A binder for this site on the DUF4878 domain-containing protein from Actinomyces had to reconcile two kinds of chemistry. Aromatic and aliphatic side chains on the target's helices and strands offered a surface to bury, but among them lay acids, amides and loop backbone, which give up water favorably only in exchange for new polar partners.

The target sequence was: MRSGISRCFAHSPTGALLASANWMRWFSSQQRLPEVITTLMAEGQDRDRLARQVNDEWDGSTSSPLTINGFKVDVRGPDEVVVTLAVRTGSSSDEGLVSWPVLLRWEKGDWKVVAPANNSWGQEPVNSVAQGGFTEWNVS

The starting binder, a nanobody of 114 residues, was: DVQLQESGGGLVQAGGSLRLSCAASGSLLRFDVVGWWRQAPGKEREFVARIDGFVFKSLADSVKGRFTISIDSAENTLALQMNRLKPEDTAVYYCFAEKDDEYWGQGTQVTVSS

In silico complex, binder last:
Amino acid sequence: MRSGISRCFAHSPTGALLASANWMRWFSSQQRLPEVITTLMAEGQDRDRLARQVNDEWDGSTSSPLTINGFKVDVRGPDEVVVTLAVRTGSSSDEGLVSWPVLLRWEKGDWKVVAPANNSWGQEPVNSVAQGGFTEWNVS
Amino acid sequence: DVQLQESGGGLVQAGGSLRLSCAASGSLLRFDVVGWWRQAPGKEREFVARIDGFVFKSLADSVKGRFTISIDSAENTLALQMNRLKPEDTAVYYCFAEKDDEYWGQGTQVTVSS
């Protein structure tokens, strides 16, 4: 039985988009964060470093998941997609919008999020979904 | 123009607890690093705790096991939970954020009496 974290998304750009949203929900809420890292992220030294950091320092704290308000998809190959999500804190509109690029790689039958080398996700503030060039998508 | 404002400081007996909060004038999500530093009288500002990459926590050895750091996404605040406080934890505590530039709050006083 699956843990409820892994979803076996389709090998397609749409599957990568859905995988990025699934990852963002689990990752940003920090529920079961060690499992999220090992289950949803691509194998490699960077993932293993993050797993060690979480195992050493994560205190079990959780948070409300980030709200997704839009996306952009950049297909780099059949096994590599960048999904940039437009996200904000909370459900209210009084917080700033941030673009958050999520690199996904097809690995062992599912889309996996590639860990950053330096713990920076490349997130940047954006003025709005429209001005940032996002397709509107309201997912929580 | 990033503004950071600390709250939650005060006087507490040794062994007690305090929770510090830091509100930002924009989304905390924009920063690569958020954290806490402290400065006791006559000493240099020293690292307490940080979160980089939204989830990757580091704490100074002197506070490990006693302090926890978190982002409250619902309130867009950075929190520092301080347990089992000691007189040597007495300091002004500063909220810190970094994205290309460094940003600092004005500080909140924590005083731990024996």

Binding was never measured, and every structure and outcome described here was computed. Residues are numbered sequentially along each chain, not by an antibody convention. Each variant was made from, and compared with, the best binder up to that point, called the parent sequence. All changes were in the binder.

## Variant 1: positions 29 and 54

The first variant had alanine in place of Leu29 in CDR1 and aspartate in place of Phe54 in CDR2. The leucine had rested against target Leu66, Arg88, Thr89 and Val98, and the phenylalanine against target Ser28, Leu66 and Trp100.

Against the target, this variant was predicted to perform far worse than the parent sequence. No reliable binding arrangement emerged. Trimming one nonpolar side chain and charging another probably left the pair ill-suited to this largely hydrophobic patch.

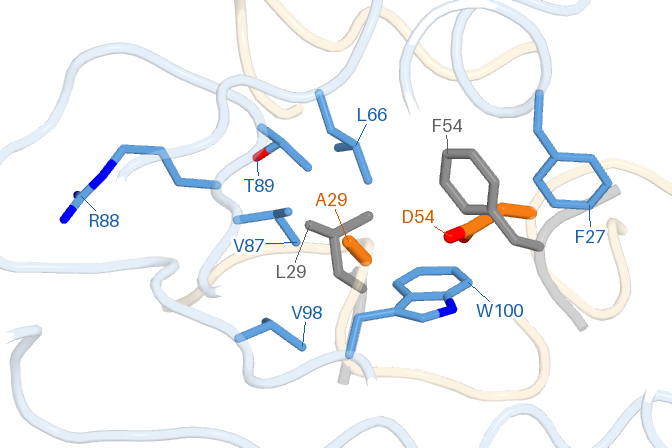
Alanine in place of Leu29 and aspartate in place of Phe54, with old side chains gray, new ones orange, and target residues including Leu66, Val98 and Trp100 blue. Only one of the repeated predictions is pictured each time, with dashes for its possible hydrogen bonds; the description keeps to bonds found in a majority of the models.

## Variant 2: positions 26 and 53

This variant had leucine in place of Gly26 and proline in place of Gly53. Gly26 had only grazed target Glu95, and Gly53 target Phe27, Asn119 and Trp121.

In this binder, the changes greatly reduced predicted binding, and the complex could not be modelled with confidence. Added bulk or a restricted backbone may have disturbed the loops.

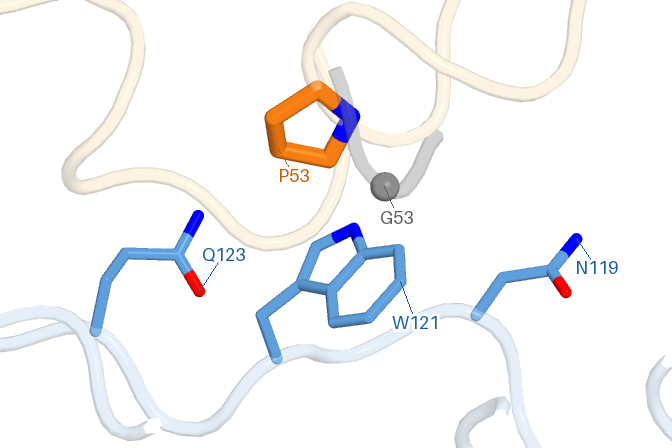
Proline in place of Gly53, superimposed on the parent's pose near target Asn119, Trp121 and Gln123.

## Variant 3: position 54

Here the only change was isoleucine in place of Phe54, whose ring had touched target Ser28, Leu66 and Trp100. Computed binding was enhanced, and the variant became the parent sequence.

The binder shifted, with Ile54 meeting target Val98, Trp100 and Gln123. Binder Arg50 gained a salt bridge to target Glu57, while binder Leu29 traded target Leu66 and Arg88 for Gly96. A smaller but still nonpolar side chain apparently let the whole interface settle differently.

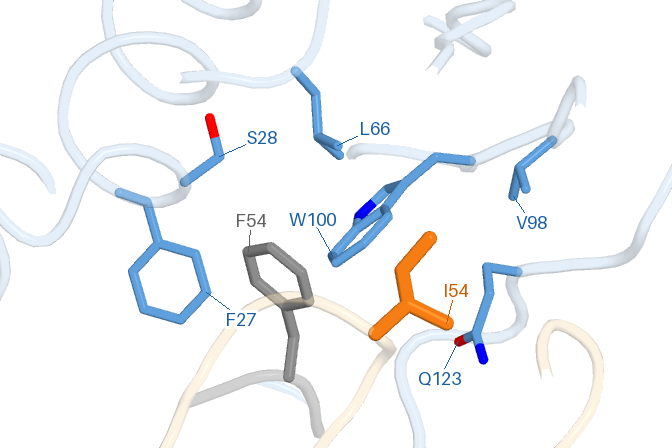
Isoleucine in place of Phe54, with target Leu66, Val98, Trp100 and Gln123.

## Variant 4: positions 32, 52 and 53

Next came asparagine in place of Asp32, phenylalanine in place of Asp52 and serine in place of Gly53. Asp32 had hydrogen-bonded to target Ser120, and Asp52 to target Gln53 and Asn119. Gly53 had brushed target Trp100, Trp121 and Gln123.

Placed in the parent sequence, these changes shifted predicted binding favorably, and all were carried forward. Asn32 lay against target Asn119 and Ser120, Phe52 covered target Gln53, Glu57 and Asn119, and Ser53 hydrogen-bonded to the backbone of that asparagine. Shedding negative charge near an acidic surface may have helped, although the contributions were not separated.

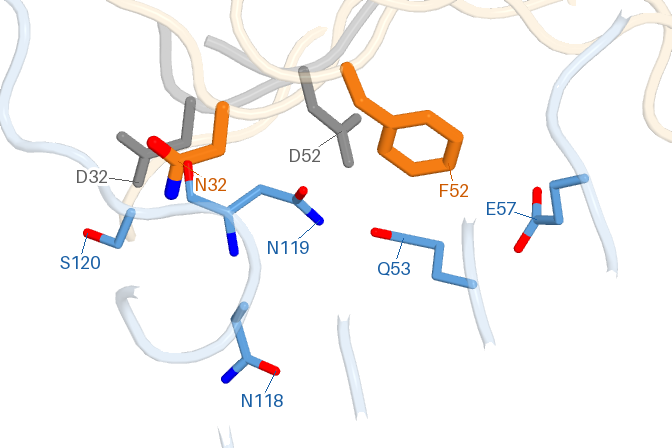
Asparagine in place of Asp32 and phenylalanine in place of Asp52, with target Gln53, Glu57, Asn119 and Ser120.

## Variant 5: position 29

This variant carried asparagine in place of Leu29, which now contacted target Thr89, Gly96 and Val98. For modelled binding, the change was harmful.

Asn29 kept the backbone hydrogen bond to target Gln123, still touched Val98 and hydrogen-bonded to Thr89, but lost Gly96. Since the two side chains are similar in size, the likely cost was the loss of nonpolar burial.

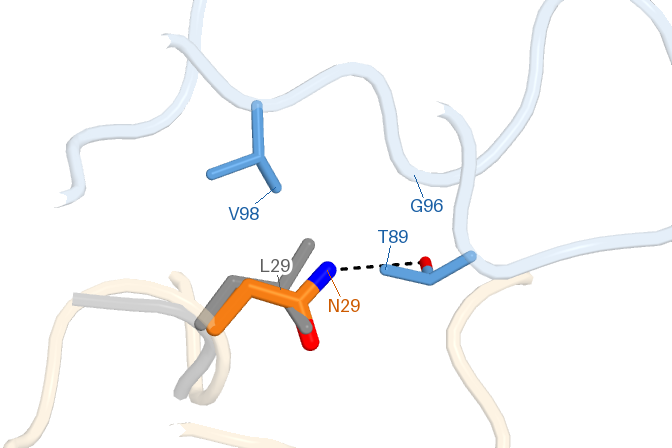
Asparagine in place of Leu29, with target Thr89, Gly96 and Val98.

## Variant 6: positions 27, 56 and 57

The changes were leucine in place of Ser27, leucine in place of Phe56 and histidine in place of Lys57. On the target, Ser27 had touched Pro125, Phe56 had nestled among Leu33, Gln53, Val54 and Trp58, and Lys57 had paired backbone to backbone with Asp59.

The combination deserved attention because it severely impaired predicted binding. Most of those contacts survived, but Leu56 missed target Leu33, and binder Asn32 left target Asn119 and Ser120. An underfilled pocket at position 56 was one possible cause.

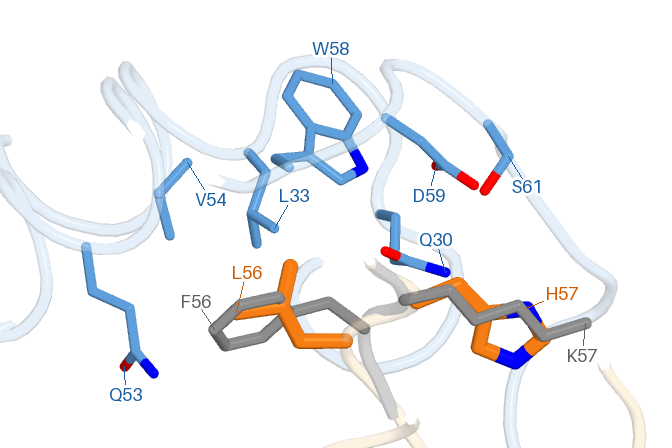
Leucine in place of Phe56 and histidine in place of Lys57, with target Leu33, Val54, Trp58 and Asp59.

## Variant 7: position 52

This variant had glutamate in place of Phe52, which had covered target Gln53, Glu57 and Asn119. It was predicted to perform far worse than the parent sequence.

Glu52 hydrogen-bonded to target Gln53 and Asn119 but brought its charge close to Glu57. Repulsion and the loss of the ring's broad contact probably outweighed the new bonds.

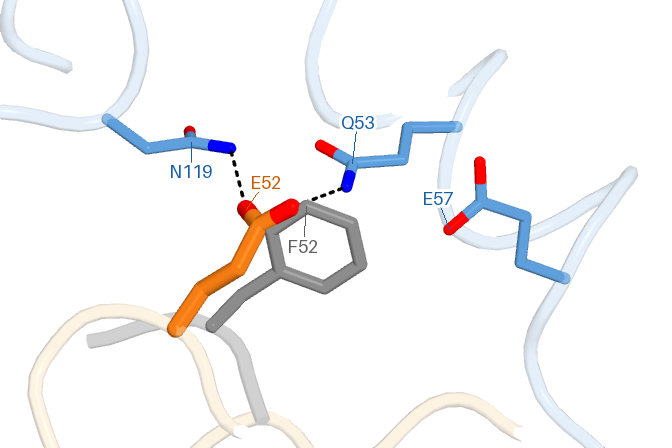
Glutamate in place of Phe52, with target Gln53, Glu57 and Asn119.

## Variant 8: positions 52 and 53

Threonine in place of Phe52 removed the same ring, and aspartate in place of Ser53 removed a hydroxyl bonded to the backbone of target Asn119. Together they sharply reduced computed binding.

Thr52 made no lasting contact, Asp53 leaned on target Trp121 without the serine's hydrogen bond, and binder Asn32 lost its packing. Either the missing ring or a poorly paired charge could have been responsible.

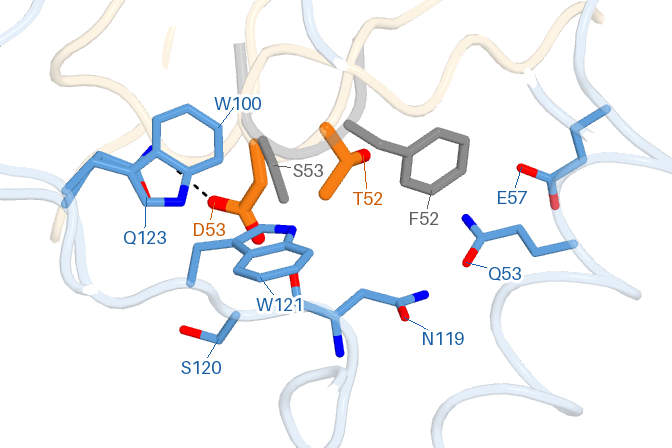
Threonine in place of Phe52 and aspartate in place of Ser53, with target Glu57, Asn119 and Trp121.

## Variant 9: positions 54 and 56

This variant had valine in place of Ile54 and tyrosine in place of Phe56. Ile54 had touched target Trp100, and Phe56 the pocket of target Leu33, Gln53, Val54 and Trp58. Predicted binding was preserved at about the same level, and the parent sequence was retained.

Val54 still met target Trp100. Tyr56 additionally reached target Phe27 and Leu50 and hydrogen-bonded to Gln53 and Asn119. Losses elsewhere, including the contacts of binder Leu29 and Ser73 with target Thr89, may have offset these gains.

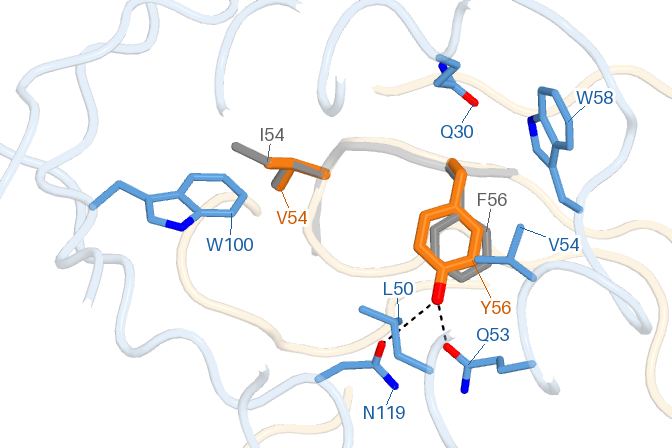
Valine in place of Ile54 and tyrosine in place of Phe56, with target Leu50, Gln53, Trp100 and Asn119.

## Variant 10: positions 57 and 59

Glutamate in place of Lys57 was paired with lysine in place of Leu59. Both old residues had contacted target Asp59, the lysine through its backbone. The pair proved harmful to modelled binding.

Lys59 formed a salt bridge with target Asp59, but Glu57 lost the backbone pairing, bonded instead to target Gln30, and put negative charge near that aspartate. These costs plausibly exceeded the value of the bridge.

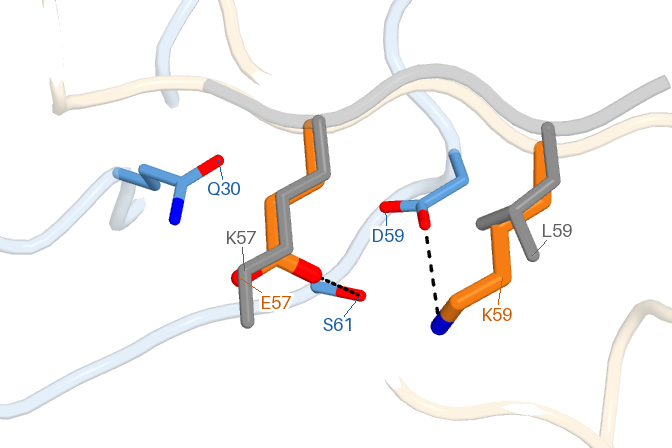
Glutamate in place of Lys57 and lysine in place of Leu59, with target Gln30, Asp59 and Ser61.

## Variant 11: position 30

The sole change was tyrosine in place of Arg30, which had formed a salt bridge with target Glu124. It was instructive because it greatly impaired predicted binding.

Tyr30 settled against target Pro125, and binder Lys99 also lost its bridge to Glu124. Ring packing seemed a poor substitute for charge pairing with this loop.

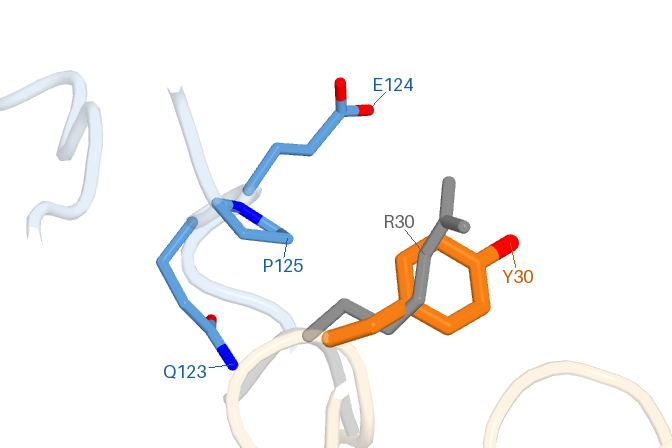
Tyrosine in place of Arg30, with target Gln123, Glu124 and Pro125.

## Variant 12: positions 27 and 55

This variant had isoleucine in place of Ser27, beside target Pro125, and serine in place of Val55, which had fitted among target Phe27, Ser28, Gln30 and Trp100.

Its computed performance was far worse than that of the parent sequence, and its placement on the target was uncertain. A small polar residue probably suited the aromatic surroundings of position 55 poorly, though Ile27 may have contributed.

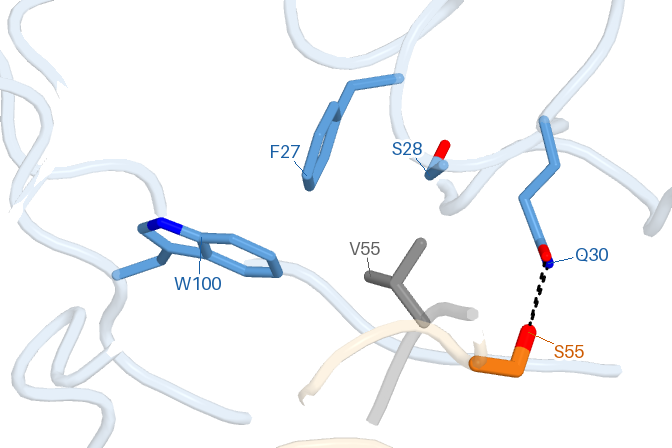
Serine in place of Val55, with target Phe27, Ser28, Gln30 and Trp100.

## Variant 13: positions 58 and 99

Valine in place of Ser58 accompanied arginine in place of Lys99 in CDR3. The serine had hydrogen-bonded to the backbone of target Glu57, and the lysine had paired with target Glu124. In this binder, the changes reduced predicted binding.

Arg99 kept the salt bridge and bonded to the backbone of target Gln123. Val58 touched target Glu57 without a hydrogen bond, and binder Phe52 lost contact there, suggesting that the cost may have arisen around that glutamate.

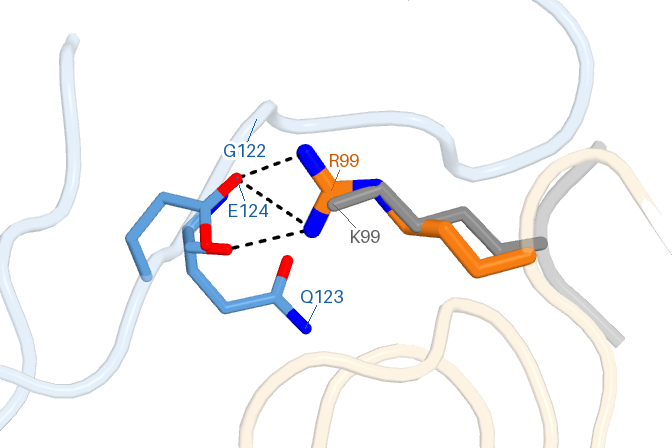
Arginine in place of Lys99, with target Gly122, Gln123 and Glu124.

## Variant 14: positions 50 and 59

The changes were tyrosine in place of Arg50, the salt-bridge partner of target Glu57, and lysine in place of Leu59, which had rested on target Asp59. Modelled binding was diminished.

Tyr50 offered target Glu57 only a hydrogen bond, and Lys59 this time scarcely reached Asp59. Losing one charge pair without gaining another was a likely explanation.

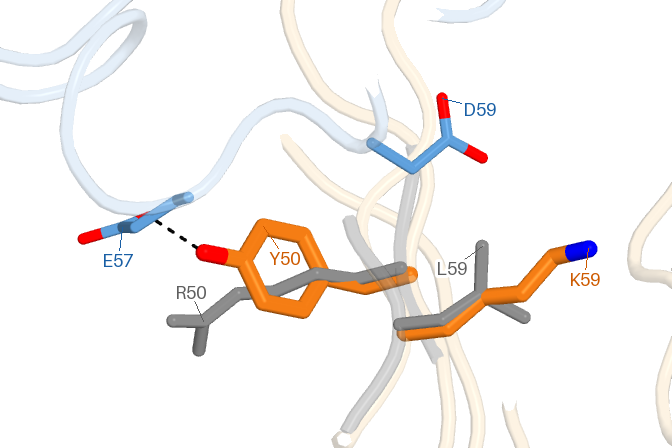
Tyrosine in place of Arg50 and lysine in place of Leu59, with target Glu57 and Asp59.

## Variant 15: position 99

This variant had histidine in place of Lys99, a salt-bridge partner of target Glu124. Placed in the parent sequence, it shifted predicted binding unfavorably.

His99 made only glancing contact with the glutamate. Being shorter and mostly uncharged at neutral pH, histidine presumably could not sustain the bridge.

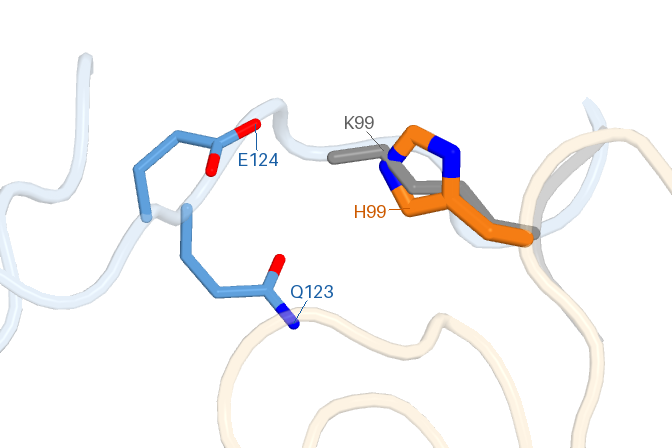
Histidine in place of Lys99, with target Gln123 and Glu124.

## Variant 16: positions 30, 53 and 57

This variant combined valine in place of Arg30, tryptophan in place of Ser53 and arginine in place of Lys57. The old residues had bonded, respectively, to target Glu124 and the backbones of Asn119 and Asp59. For computed binding, the combination was harmful.

Trp53 reached target Phe27, Leu50, Asn119 and Trp121, and Arg57 kept the backbone pairing. Val30 touched target Val98, Glu124 and Pro125 but offered no charge, and binder Leu29 and Phe31 lost their backbone bonds to target Gln123. The extra packing apparently did not repay the loosening of CDR1.

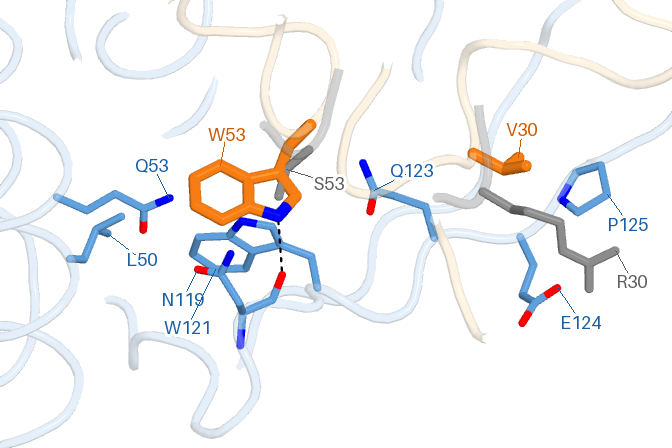
Valine in place of Arg30 and tryptophan in place of Ser53, with target Leu50, Trp121, Glu124 and Pro125.

## Variant 17: positions 55 and 56

Here the changes were isoleucine in place of Val55 and tyrosine in place of Phe56. The valine had touched target Phe27, Ser28, Gln30 and Trp100, and the phenylalanine target Leu33, Gln53, Val54 and Trp58. The pair was beneficial to predicted binding and was kept.

Both residues retained those contacts. Ile55 extended to target Leu66, while Tyr56 again added target Phe27 and Leu50 and hydrogen bonds to Gln53 and Asn119. Binder Ser53 switched its hydrogen bond to target Trp121. Fuller packing probably helped, but tyrosine had brought no net gain alongside Val54, and neither change was tested alone.

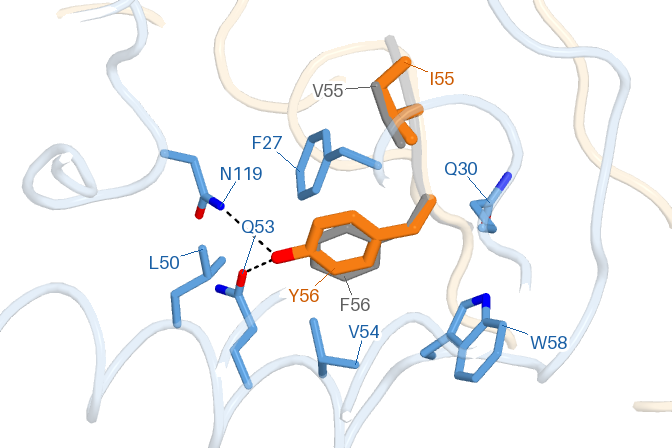
Isoleucine in place of Val55 and tyrosine in place of Phe56, with target Phe27, Leu50, Gln53, Trp58 and Asn119.

## What the target asked of a binder

Variant 17 was the best design overall, with a confidently modelled interface and far better predicted binding than the starting nanobody. It carried Asn32, Phe52, Ser53, Ile54, Ile55 and Tyr56.

Its sequence was: DVQLQESGGGLVQAGGSLRLSCAASGSLLRFNVVGWWRQAPGKEREFVARIFSIIYKSLADSVKGRFTISIDSAENTLALQMNRLKPEDTAVYYCFAEKDDEYWGQGTQVTVSS

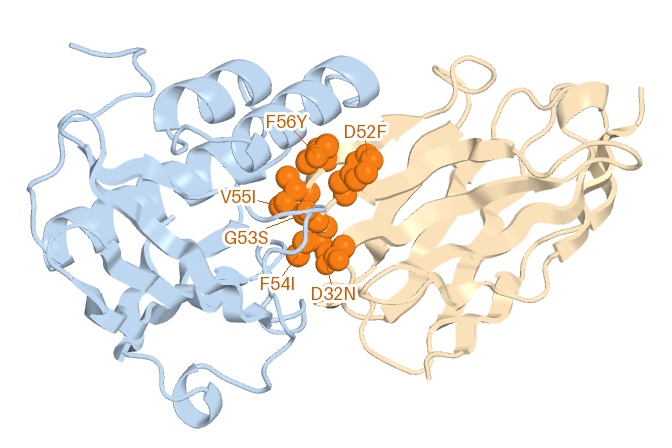
The final complex, with the target pale blue, the binder pale orange and the side chains that differ from the start as orange spheres.

The predictions favored a largely nonpolar core in the binder's CDR2: branched aliphatic residues at 54 and 55 against target Trp100, a ring at 52 over target Gln53 and Glu57, and an aromatic residue at 56 in the pocket by target Leu33 and Trp58. In CDR1, they favored leucine at 29, with the backbone at 29 and 31 bonded to target Gln123.

Around this core, they favored positive charge at binder positions 30 and 99 for target Glu124 and at 50 for target Glu57, with small, neutral polar residues at 32, 53 and 58. They argued against placing acids beside target Glu57 or Asp59, putting small polar residues in the hydrophobic contacts, and giving up a salt bridge for additional packing.